The starting design is a 69-residue helical minibinder set against a bacterial protein of the nuclear transport factor 2 family. The structures here are computed rather than measured, as is every gain or loss in binding.

Target sequence: MQDAIAELEERLRQAMLASDVAALDELIADDLVFTLPTGALANKQMDLDAHRSGSEKLTAVKFLERQVQIYDKVAIVTVKTELAGTYEGENLTGTYRYTRVWAQPQGRWQIVAGHVSRVL

Starting binder: SGRPPTEEEKIEARAYLYKVYFFLLPERAAELQAILASGDAARLERFLKENGFPRVSPRLAEAVVEVAQ

Predicted structure:
């Protein structure tokens, strides 16, 4: 159970780094609710479109201090994430902490909710 | 311009707004929300250029205020 979530988290990291929309579409539930660092809410479509745009070029997605806790058919992941890259000449860098909720709305593990905060 | 954004422009604007919501320093979020609520695209363009998004165009800012409504 924890090994399965750890493997899915690594697939997520690789998909984020590569902007692999097909992999992200598989890993993210259709009804995802995600809270961004500004407090704004995002959905699956917004997340996939951000990667589809082709203007973002991440050069680092590093997961540190990952913890996985399993509660029956729900997994809660917390992970410190270092991001680096560019978006149309704009420097996109920072350290963040994600909380992700994994569940099985379609009989397989998918991200159903999350929140990301900036780490100072 | 005075024309409404195309569907492609709306898609680009939503993707851009997502990145702004992600990368903008959180202490700037209240000002961003006030600008978006105002619908003032020129004010949005200046704000974004001053806050780490120097390549925002006037047309993109117009589309962003539209999709933020």
């Amino acid at each position: 159970m924890q090994d399965a979530i750890a493997e899915l988290e690594e697939r997520l990291r690789q998909a984020m780094l590569a902007s692999d929309v097909a992999a992200l579409d598989e890993l993210i539930a259709d009804d995802l609710v995600f809270t961004l660092p500004t407090g704004a809410l995002a959905n699956k479509q917004m997340d996939l479109d951000a990667h589809r745009s082709g203007s973002e070029k991440l050069t680092a997605v590093k997961f540190l201090e990952r913890q996985v806790q399993i509660y029956d058919k729900v997994a809660i992941v917390t992970v410190k994430t270092e991001l680096a890259g560019t978006y149309e000449g704009e420097n996109l860098t920072g350290t963040y902490r994600y909380t992700r909720v994994w569940a099985q709305p379609q009989g397989r593990w998918q991200i159903v909710a999350g929140h990301v905060s900036r780490v100072l | 311009s005075g024309r409404p954004p195309t569907e492609e422009e709306k898609i680009e604007a939503r993707a851009y707004l997502y990145k702004v919501y992600f990368f903008l320093l959180p202490e700037r979020a209240a000002e961003l929300q006030a600008i978006l609520a105002s619908g003032d695209a020129a004010r949005l363009e200046r704000f974004l250029k001053e806050n780490g998004f120097p390549r925002v165009s006037p047309r993109l800012a117009e589309a962003v205020v539209e999709v933020a409504q």

The binder's first helix makes most of the contact. Its Tyr18, Tyr21 and Phe22 lie around the target's Leu36, while its Lys19 forms a salt bridge with the target's Glu56. Farther along, the binder's Arg55 meets the target loop around Glu88. Every mutation is made in the binder, on the current lead, which is the best design so far.

## Trial 1: Positions 18 and 24

What happens on changing tyrosine 18 to glutamate and leucine 24 to alanine? Binding is predicted to weaken, and no reliable pose emerges. Tyr18 rests against the target's Leu36, Ala42, Met46 and Ala50 and hydrogen-bonds to Asp47, whereas Leu24 only grazes the target's Thr38. Putting a negative charge on a largely nonpolar patch beside an aspartate is the likelier cause. The starting design stays.

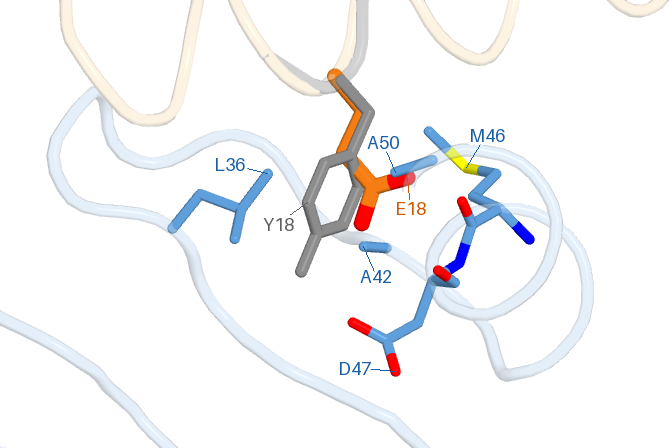
Tyrosine 18 to glutamate, overlaid on the earlier pose near target Leu36, Met46 and Asp47, with the old side chain gray, the new one orange and target residues blue. Only one of the repeated predictions is pictured each time, with dashes for its possible hydrogen bonds; some don't hold up in repeat predictions, and the text doesn't count them.

## Trial 2: Positions 15 and 22

How does the binder take alanine 15 to lysine with phenylalanine 22 to valine? It is predicted to bind worse and cannot be placed with confidence. Phe22 sits among the target's Leu36, Pro37, Leu83, Tyr96, Tyr98 and Val116, a hydrophobic pocket that valine probably underfills. Lysine might also crowd the target helix that Ala15 brushes. Neither mutation is kept.

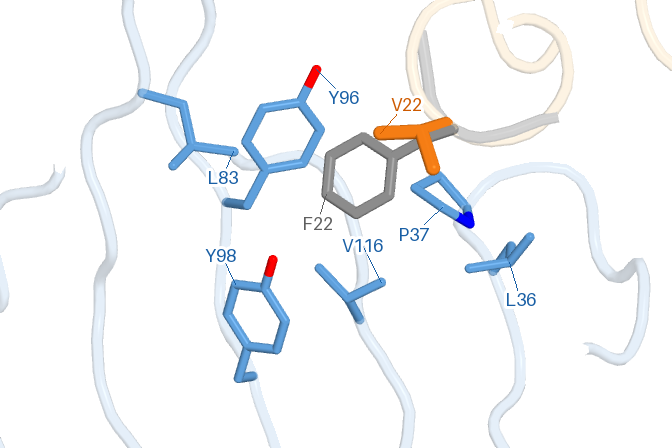
Phenylalanine 22 to valine, overlaid on the earlier pose among target Leu36, Pro37, Tyr96 and Val116.

## Trial 3: Positions 24 and 25

What follows from leucine 24 to lysine and leucine 25 to isoleucine? The modelled interaction gets weaker, leaving no dependable pose. In this binder loop, Leu24 skims the target's Thr38 and Leu25 leans on its Arg118. A positive charge near that arginine, or a side chain branching close to the backbone, could unsettle the loop. The starting design remains the current lead.

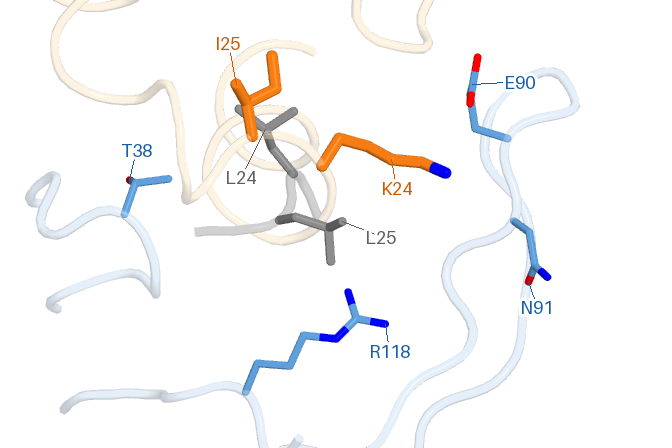
Leucine 24 to lysine and leucine 25 to isoleucine, near target Thr38 and Arg118.

## Trial 4: Positions 16 and 33

What do tyrosine 16 to valine and glutamine 33 to arginine do? Together they are predicted to strengthen binding. Valine keeps little of Tyr16's contact with the target's Tyr87, and Arg33 just reaches the target's Thr38, where glutamine had no lasting contact.

Elsewhere, the binder's Ile11 now meets the target's Asp49, and its Arg14 lies against Gln45 and forms a salt bridge with Asp49, although Tyr18 loses its hydrogen bond to Asp47. The smaller valine may let the helix settle differently, but the two mutations are not tested apart. Both enter the current lead.

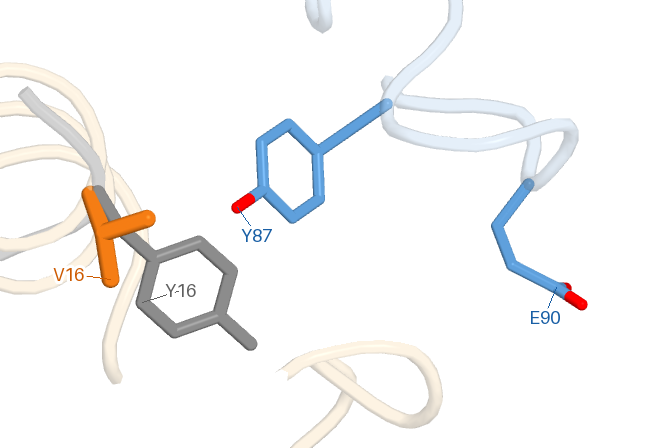
Tyrosine 16 to valine, beside target Tyr87 and Glu90.

## Trial 5: Positions 11 and 16

What about isoleucine 11 to arginine with valine 16 to tyrosine? This pair is predicted to weaken binding. Despite its opposite charge, Arg11 does not keep isoleucine's contact with the target's Asp49. Tyr16 returns to the target's Tyr87 and the binder's Tyr18 regains its hydrogen bond, but Arg14 loses its salt bridge and Tyr21 its backbone-to-backbone bond with the target's Thr38. The helix seems to slip back toward its original seating, and the pair is dropped.

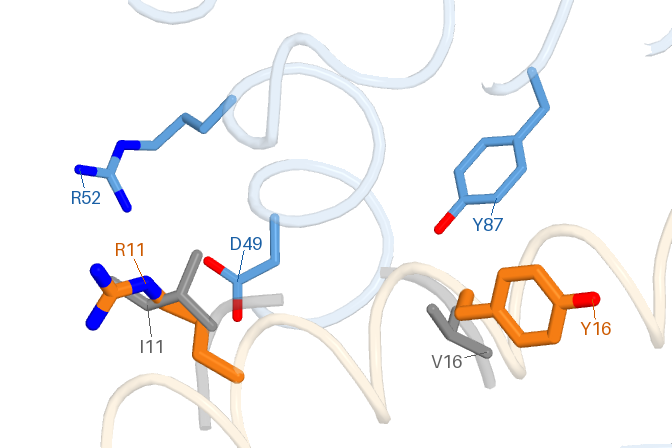
Isoleucine 11 to arginine and valine 16 to tyrosine, with target Asp49, Arg52 and Tyr87.

## Trial 6: Position 17

How does leucine 17 to phenylalanine fare? The variant is predicted to bind worse, and its placement is uncertain. Leu17, in the first helix, makes only glancing contact with the target's Met46. A rigid ring may fit poorly here or disturb the binder's own packing, though that light contact does not settle the cause. Leucine stays.

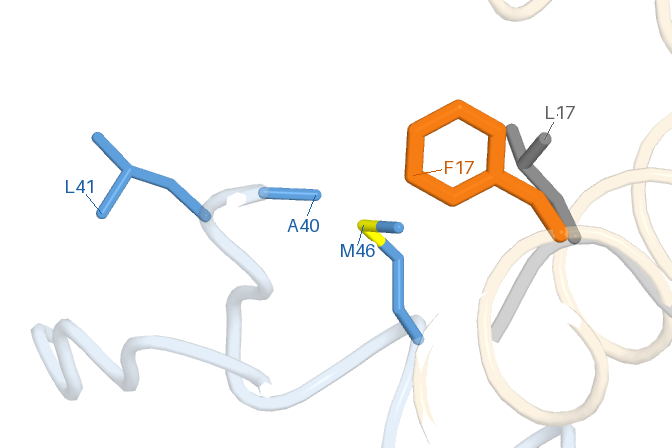
Leucine 17 to phenylalanine, near target Ala40, Leu41 and Met46.

## Trial 7: Positions 11 and 14

What comes of isoleucine 11 to serine and arginine 14 to glutamate? The modelled interaction gets much weaker, with no convincing pose. Both original residues engage the target's Asp49, and Arg14 also lies along its Gln45 and Met46. Serine offers less packing surface, while glutamate would plausibly turn a salt bridge into repulsion. The current lead is unchanged.

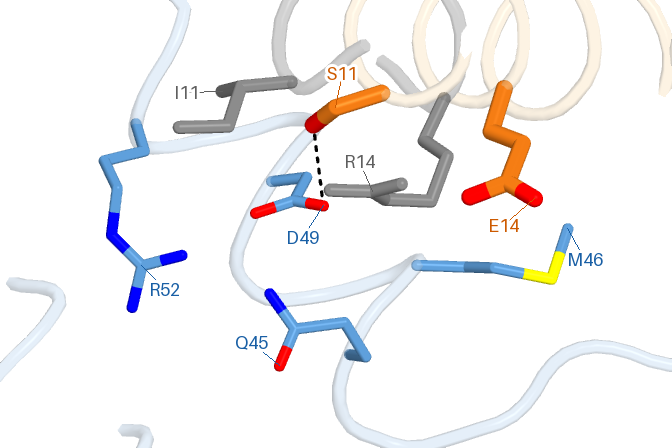
Isoleucine 11 to serine and arginine 14 to glutamate, facing target Gln45, Met46, Asp49 and Arg52.

## Trial 8: Positions 25 and 41

What is the effect of leucine 25 to glutamine and alanine 41 to proline? The binder is predicted to bind better, for reasons the contacts do not reveal. Residue 25 only brushes the target's Arg118 before and after, and residue 41, in the third helix, has no persistent target contact. Glutamine may suit an exposed loop, or proline may steady the start of its helix. Both are carried forward.

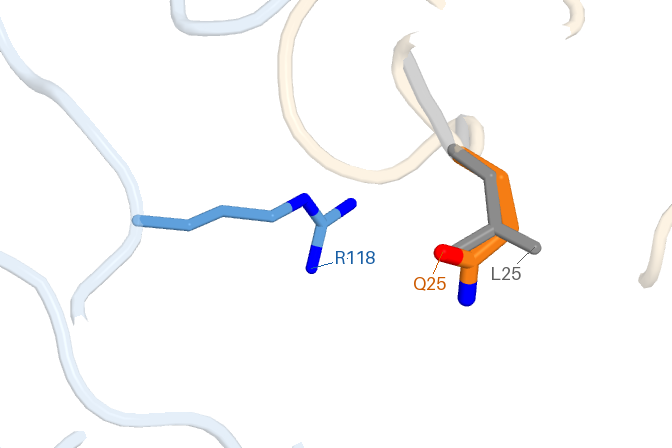
Leucine 25 to glutamine, beside target Arg118.

## Trial 9: Positions 21 and 25

How do tyrosine 21 to phenylalanine and glutamine 25 to valine play out? They are predicted to weaken binding. Phe21 keeps contact with the target's Ala40 and one hydrogen bond to Thr38, but gives up Leu36, Met46 and the backbone-to-backbone bond. Val25 grazes the target's Arg118 much as glutamine does. The tyrosine hydroxyl may help position the ring, though valine could share the blame. Neither is adopted.

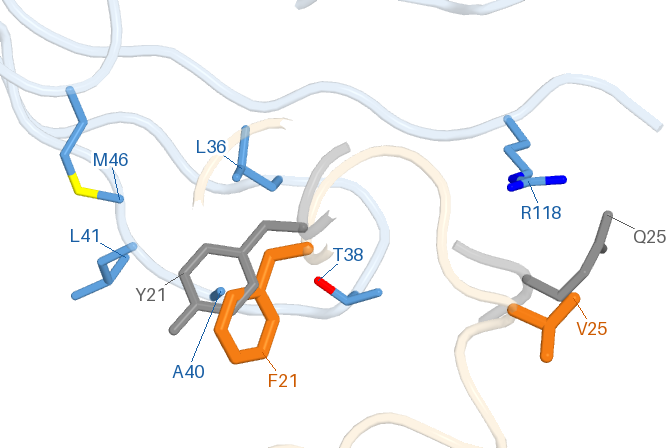
Tyrosine 21 to phenylalanine and glutamine 25 to valine, with target Leu36, Thr38, Ala40, Met46 and Arg118.

## Trial 10: Positions 18 and 24

What if the mutations are tyrosine 18 to histidine and leucine 24 to phenylalanine? Predicted binding is far weaker, and no trustworthy pose is found. Histidine is smaller and more polar than tyrosine, so it probably covers the target's Leu36, Ala42 and Met46 less well. Leu24 by now has a backbone hydrogen bond to the target's Arg118, which a bulkier residue could disturb. As in trial 1, both positions change together, and both mutations are discarded.

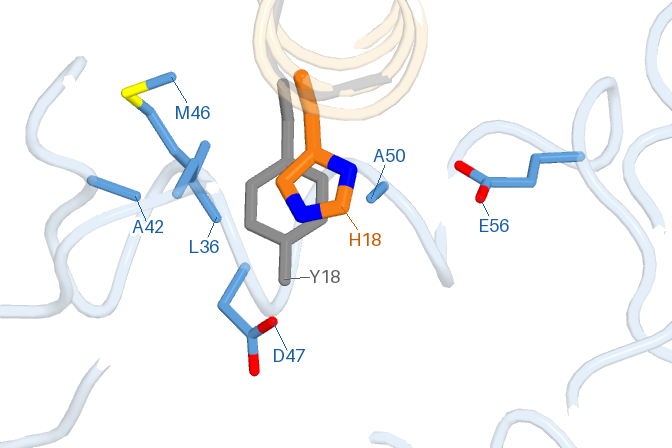
Tyrosine 18 to histidine, among target Leu36, Ala42, Met46, Asp47 and Ala50.

## Trial 11: Positions 41 and 54

Where do proline 41 to alanine and proline 54 to threonine take the design? The modelled interaction gets weaker. Neither position holds a steady target contact before or after, so the interface offers no explanation. Proline restricts the backbone, and removing these two may loosen the binder's fold. Both prolines stay.

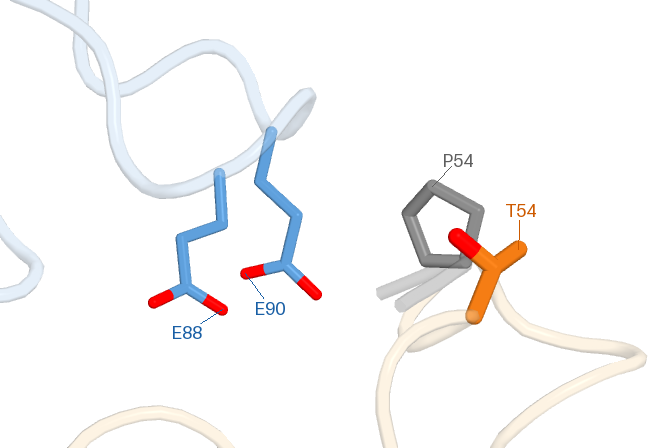
Proline 54 to threonine, near target Glu88 and Glu90.

## Trial 12: Position 29

What does alanine 29 to methionine bring? It is predicted to strengthen binding. Both residues reach from the second helix to the target's Thr38, but the long, flexible methionine can presumably cover more of that loop. The binder's Ile11 also gains contact with the target's Arg52, while its Phe22 loses Leu83, suggesting a small shift in seating. Met29 joins the current lead.

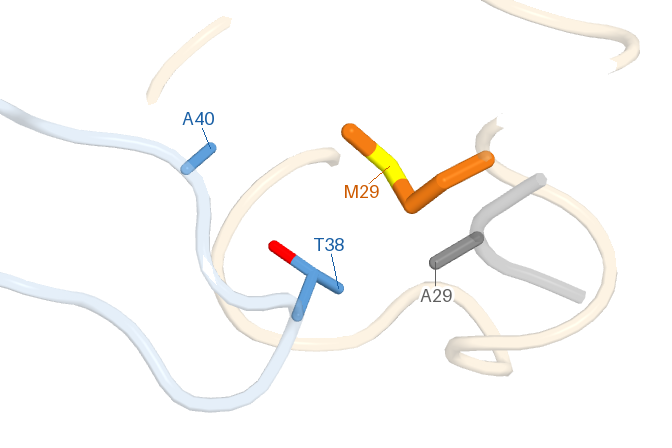
Alanine 29 to methionine, next to target Thr38 and Ala40.

## Trial 13: Position 14

How does the design respond to arginine 14 to alanine? It is predicted to bind far worse. Arginine lies along the target's Gln45 and Met46 and forms a salt bridge with Asp49, whereas alanine scarcely reaches Asp49. The binder's Ile11 also loses the target's Arg52, and Tyr21 loses its backbone-to-backbone bond. Tyr18 recovers its hydrogen bond to the target's Asp47, evidently without compensating. This single mutation isolates the value of Arg14, probably through both length and charge, and arginine is retained.

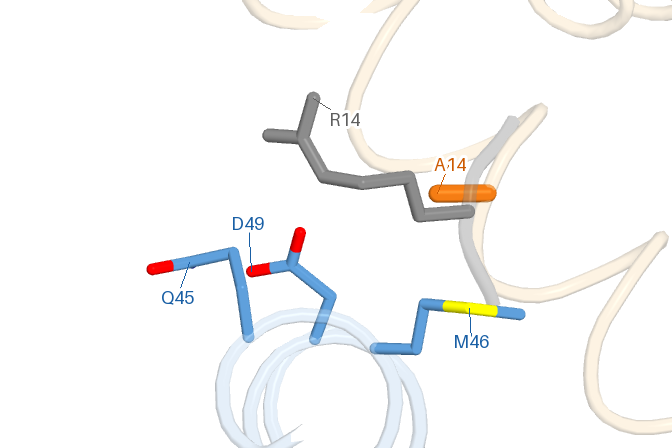
Arginine 14 to alanine, facing target Gln45, Met46 and Asp49.

## Trial 14: Positions 16 and 64

What results from valine 16 to tyrosine and valine 64 to leucine? The modelled interaction becomes much weaker. Where valine grazes the target's Tyr87, tyrosine presses on Glu88, and the binder's Glu12 comes close to that same negative charge. The binder's Ile11, Arg14 and Lys19 lose packing against the target's Arg52, Met46 and Glu56, respectively.

Residue 64, in the fourth helix, has no steady target contact in either form. Taken with trial 5, this suggests that a bulky residue 16 displaces the first helix, although neither trial isolates it. The current lead stands.

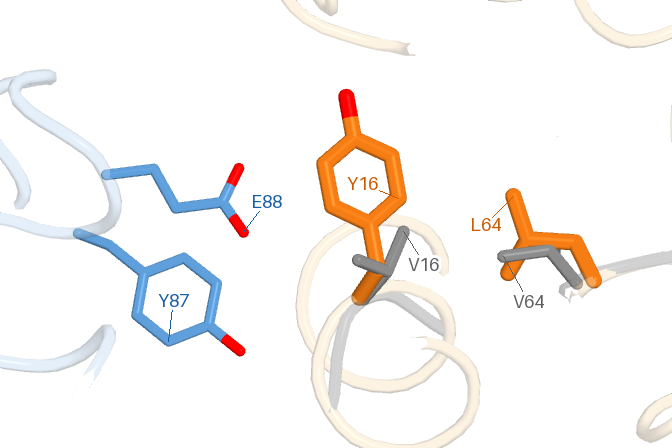
Valine 16 to tyrosine and valine 64 to leucine, with target Tyr87 and Glu88.

## Trial 15: Position 19

What happens with lysine 19 to valine? Binding is predicted to weaken. Valine still rests on the target's Tyr87, but the packing and salt bridge with Glu56 disappear. This spot appears to need a side chain long enough to pass the ring and deliver a positive charge, so lysine is kept.

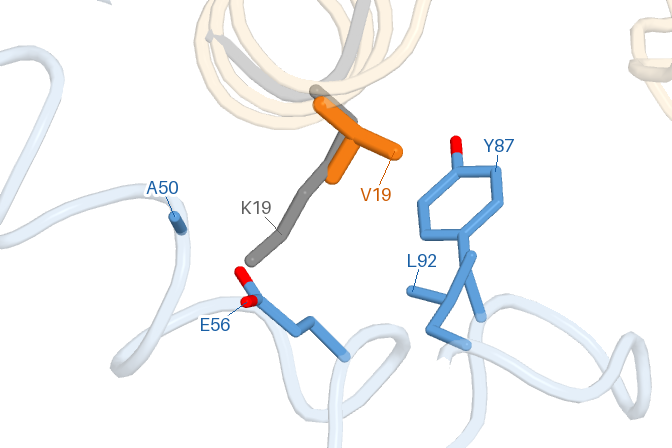
Lysine 19 to valine, near target Glu56 and Tyr87.

## Trial 16: Positions 21 and 22

What do tyrosine 21 to isoleucine and phenylalanine 22 to asparagine produce? The variant is predicted to bind much worse and has no well-defined pose. The two rings cover the target's Leu36, Pro37, Ala40, Met46, Tyr96 and Val116. Isoleucine has less reach, and asparagine would put a polar amide into a hydrophobic pocket, so either could be responsible. Both are set aside.

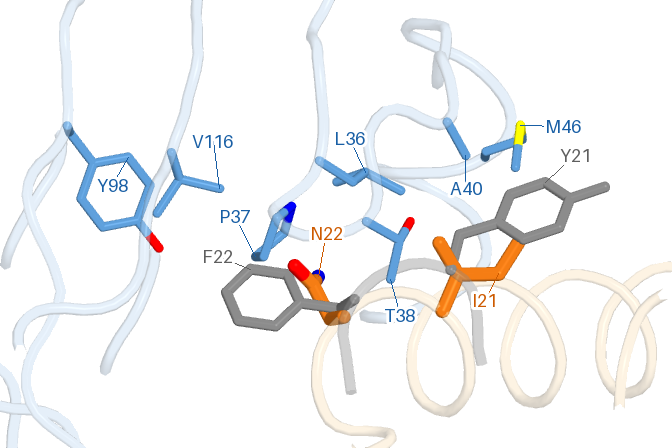
Tyrosine 21 to isoleucine and phenylalanine 22 to asparagine, among target Leu36, Pro37, Thr38, Met46 and Val116.

## What the target wants

The best design is the lead from trial 12, carrying Val16, Gln25, Met29, Arg33 and Pro41. It is predicted to bind far better than the start, with a confidently modelled interface.

Final binder: SGRPPTEEEKIEARAVLYKVYFFLQPERMAELRAILASGDPARLERFLKENGFPRVSPRLAEAVVEVAQ

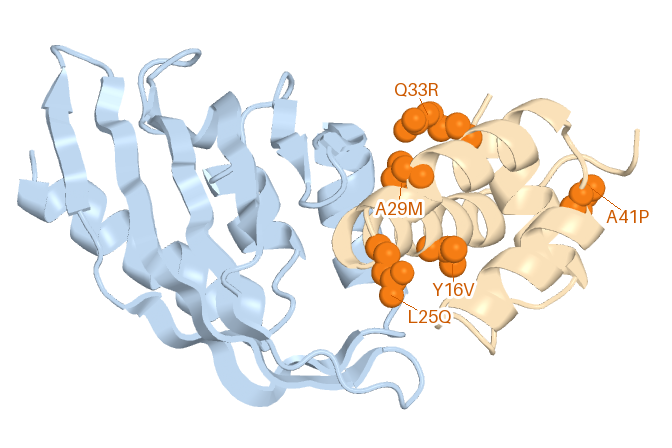
The final complex, with the target pale blue, the binder pale orange and side chains that differ from the start as orange spheres.

The predictions favor a first helix that presents large aromatic side chains: Tyr18 and Tyr21 over the target's Leu36 and Met46, and Phe22 in the pocket by Pro37, Tyr96 and Val116. These positions change only in paired mutations, but every replacement tried comes with weaker predicted binding.

Single mutations support long, positive residues at binder positions 14 and 19, facing the target's Asp49 and Glu56, and methionine over alanine at position 29, against Thr38. The binder's Ile11 adds packing on the target's Asp49 and Arg52, while its Phe23 and Arg55, both untested, meet Leu92 and Glu88. With less certainty, the predictions favor a small residue at binder position 16 and keeping Leu24, Gln25 and the prolines at 41 and 54. They argue against shrinking the aromatic residues or making them more polar, removing either salt bridge, and placing rings at positions 16 or 17.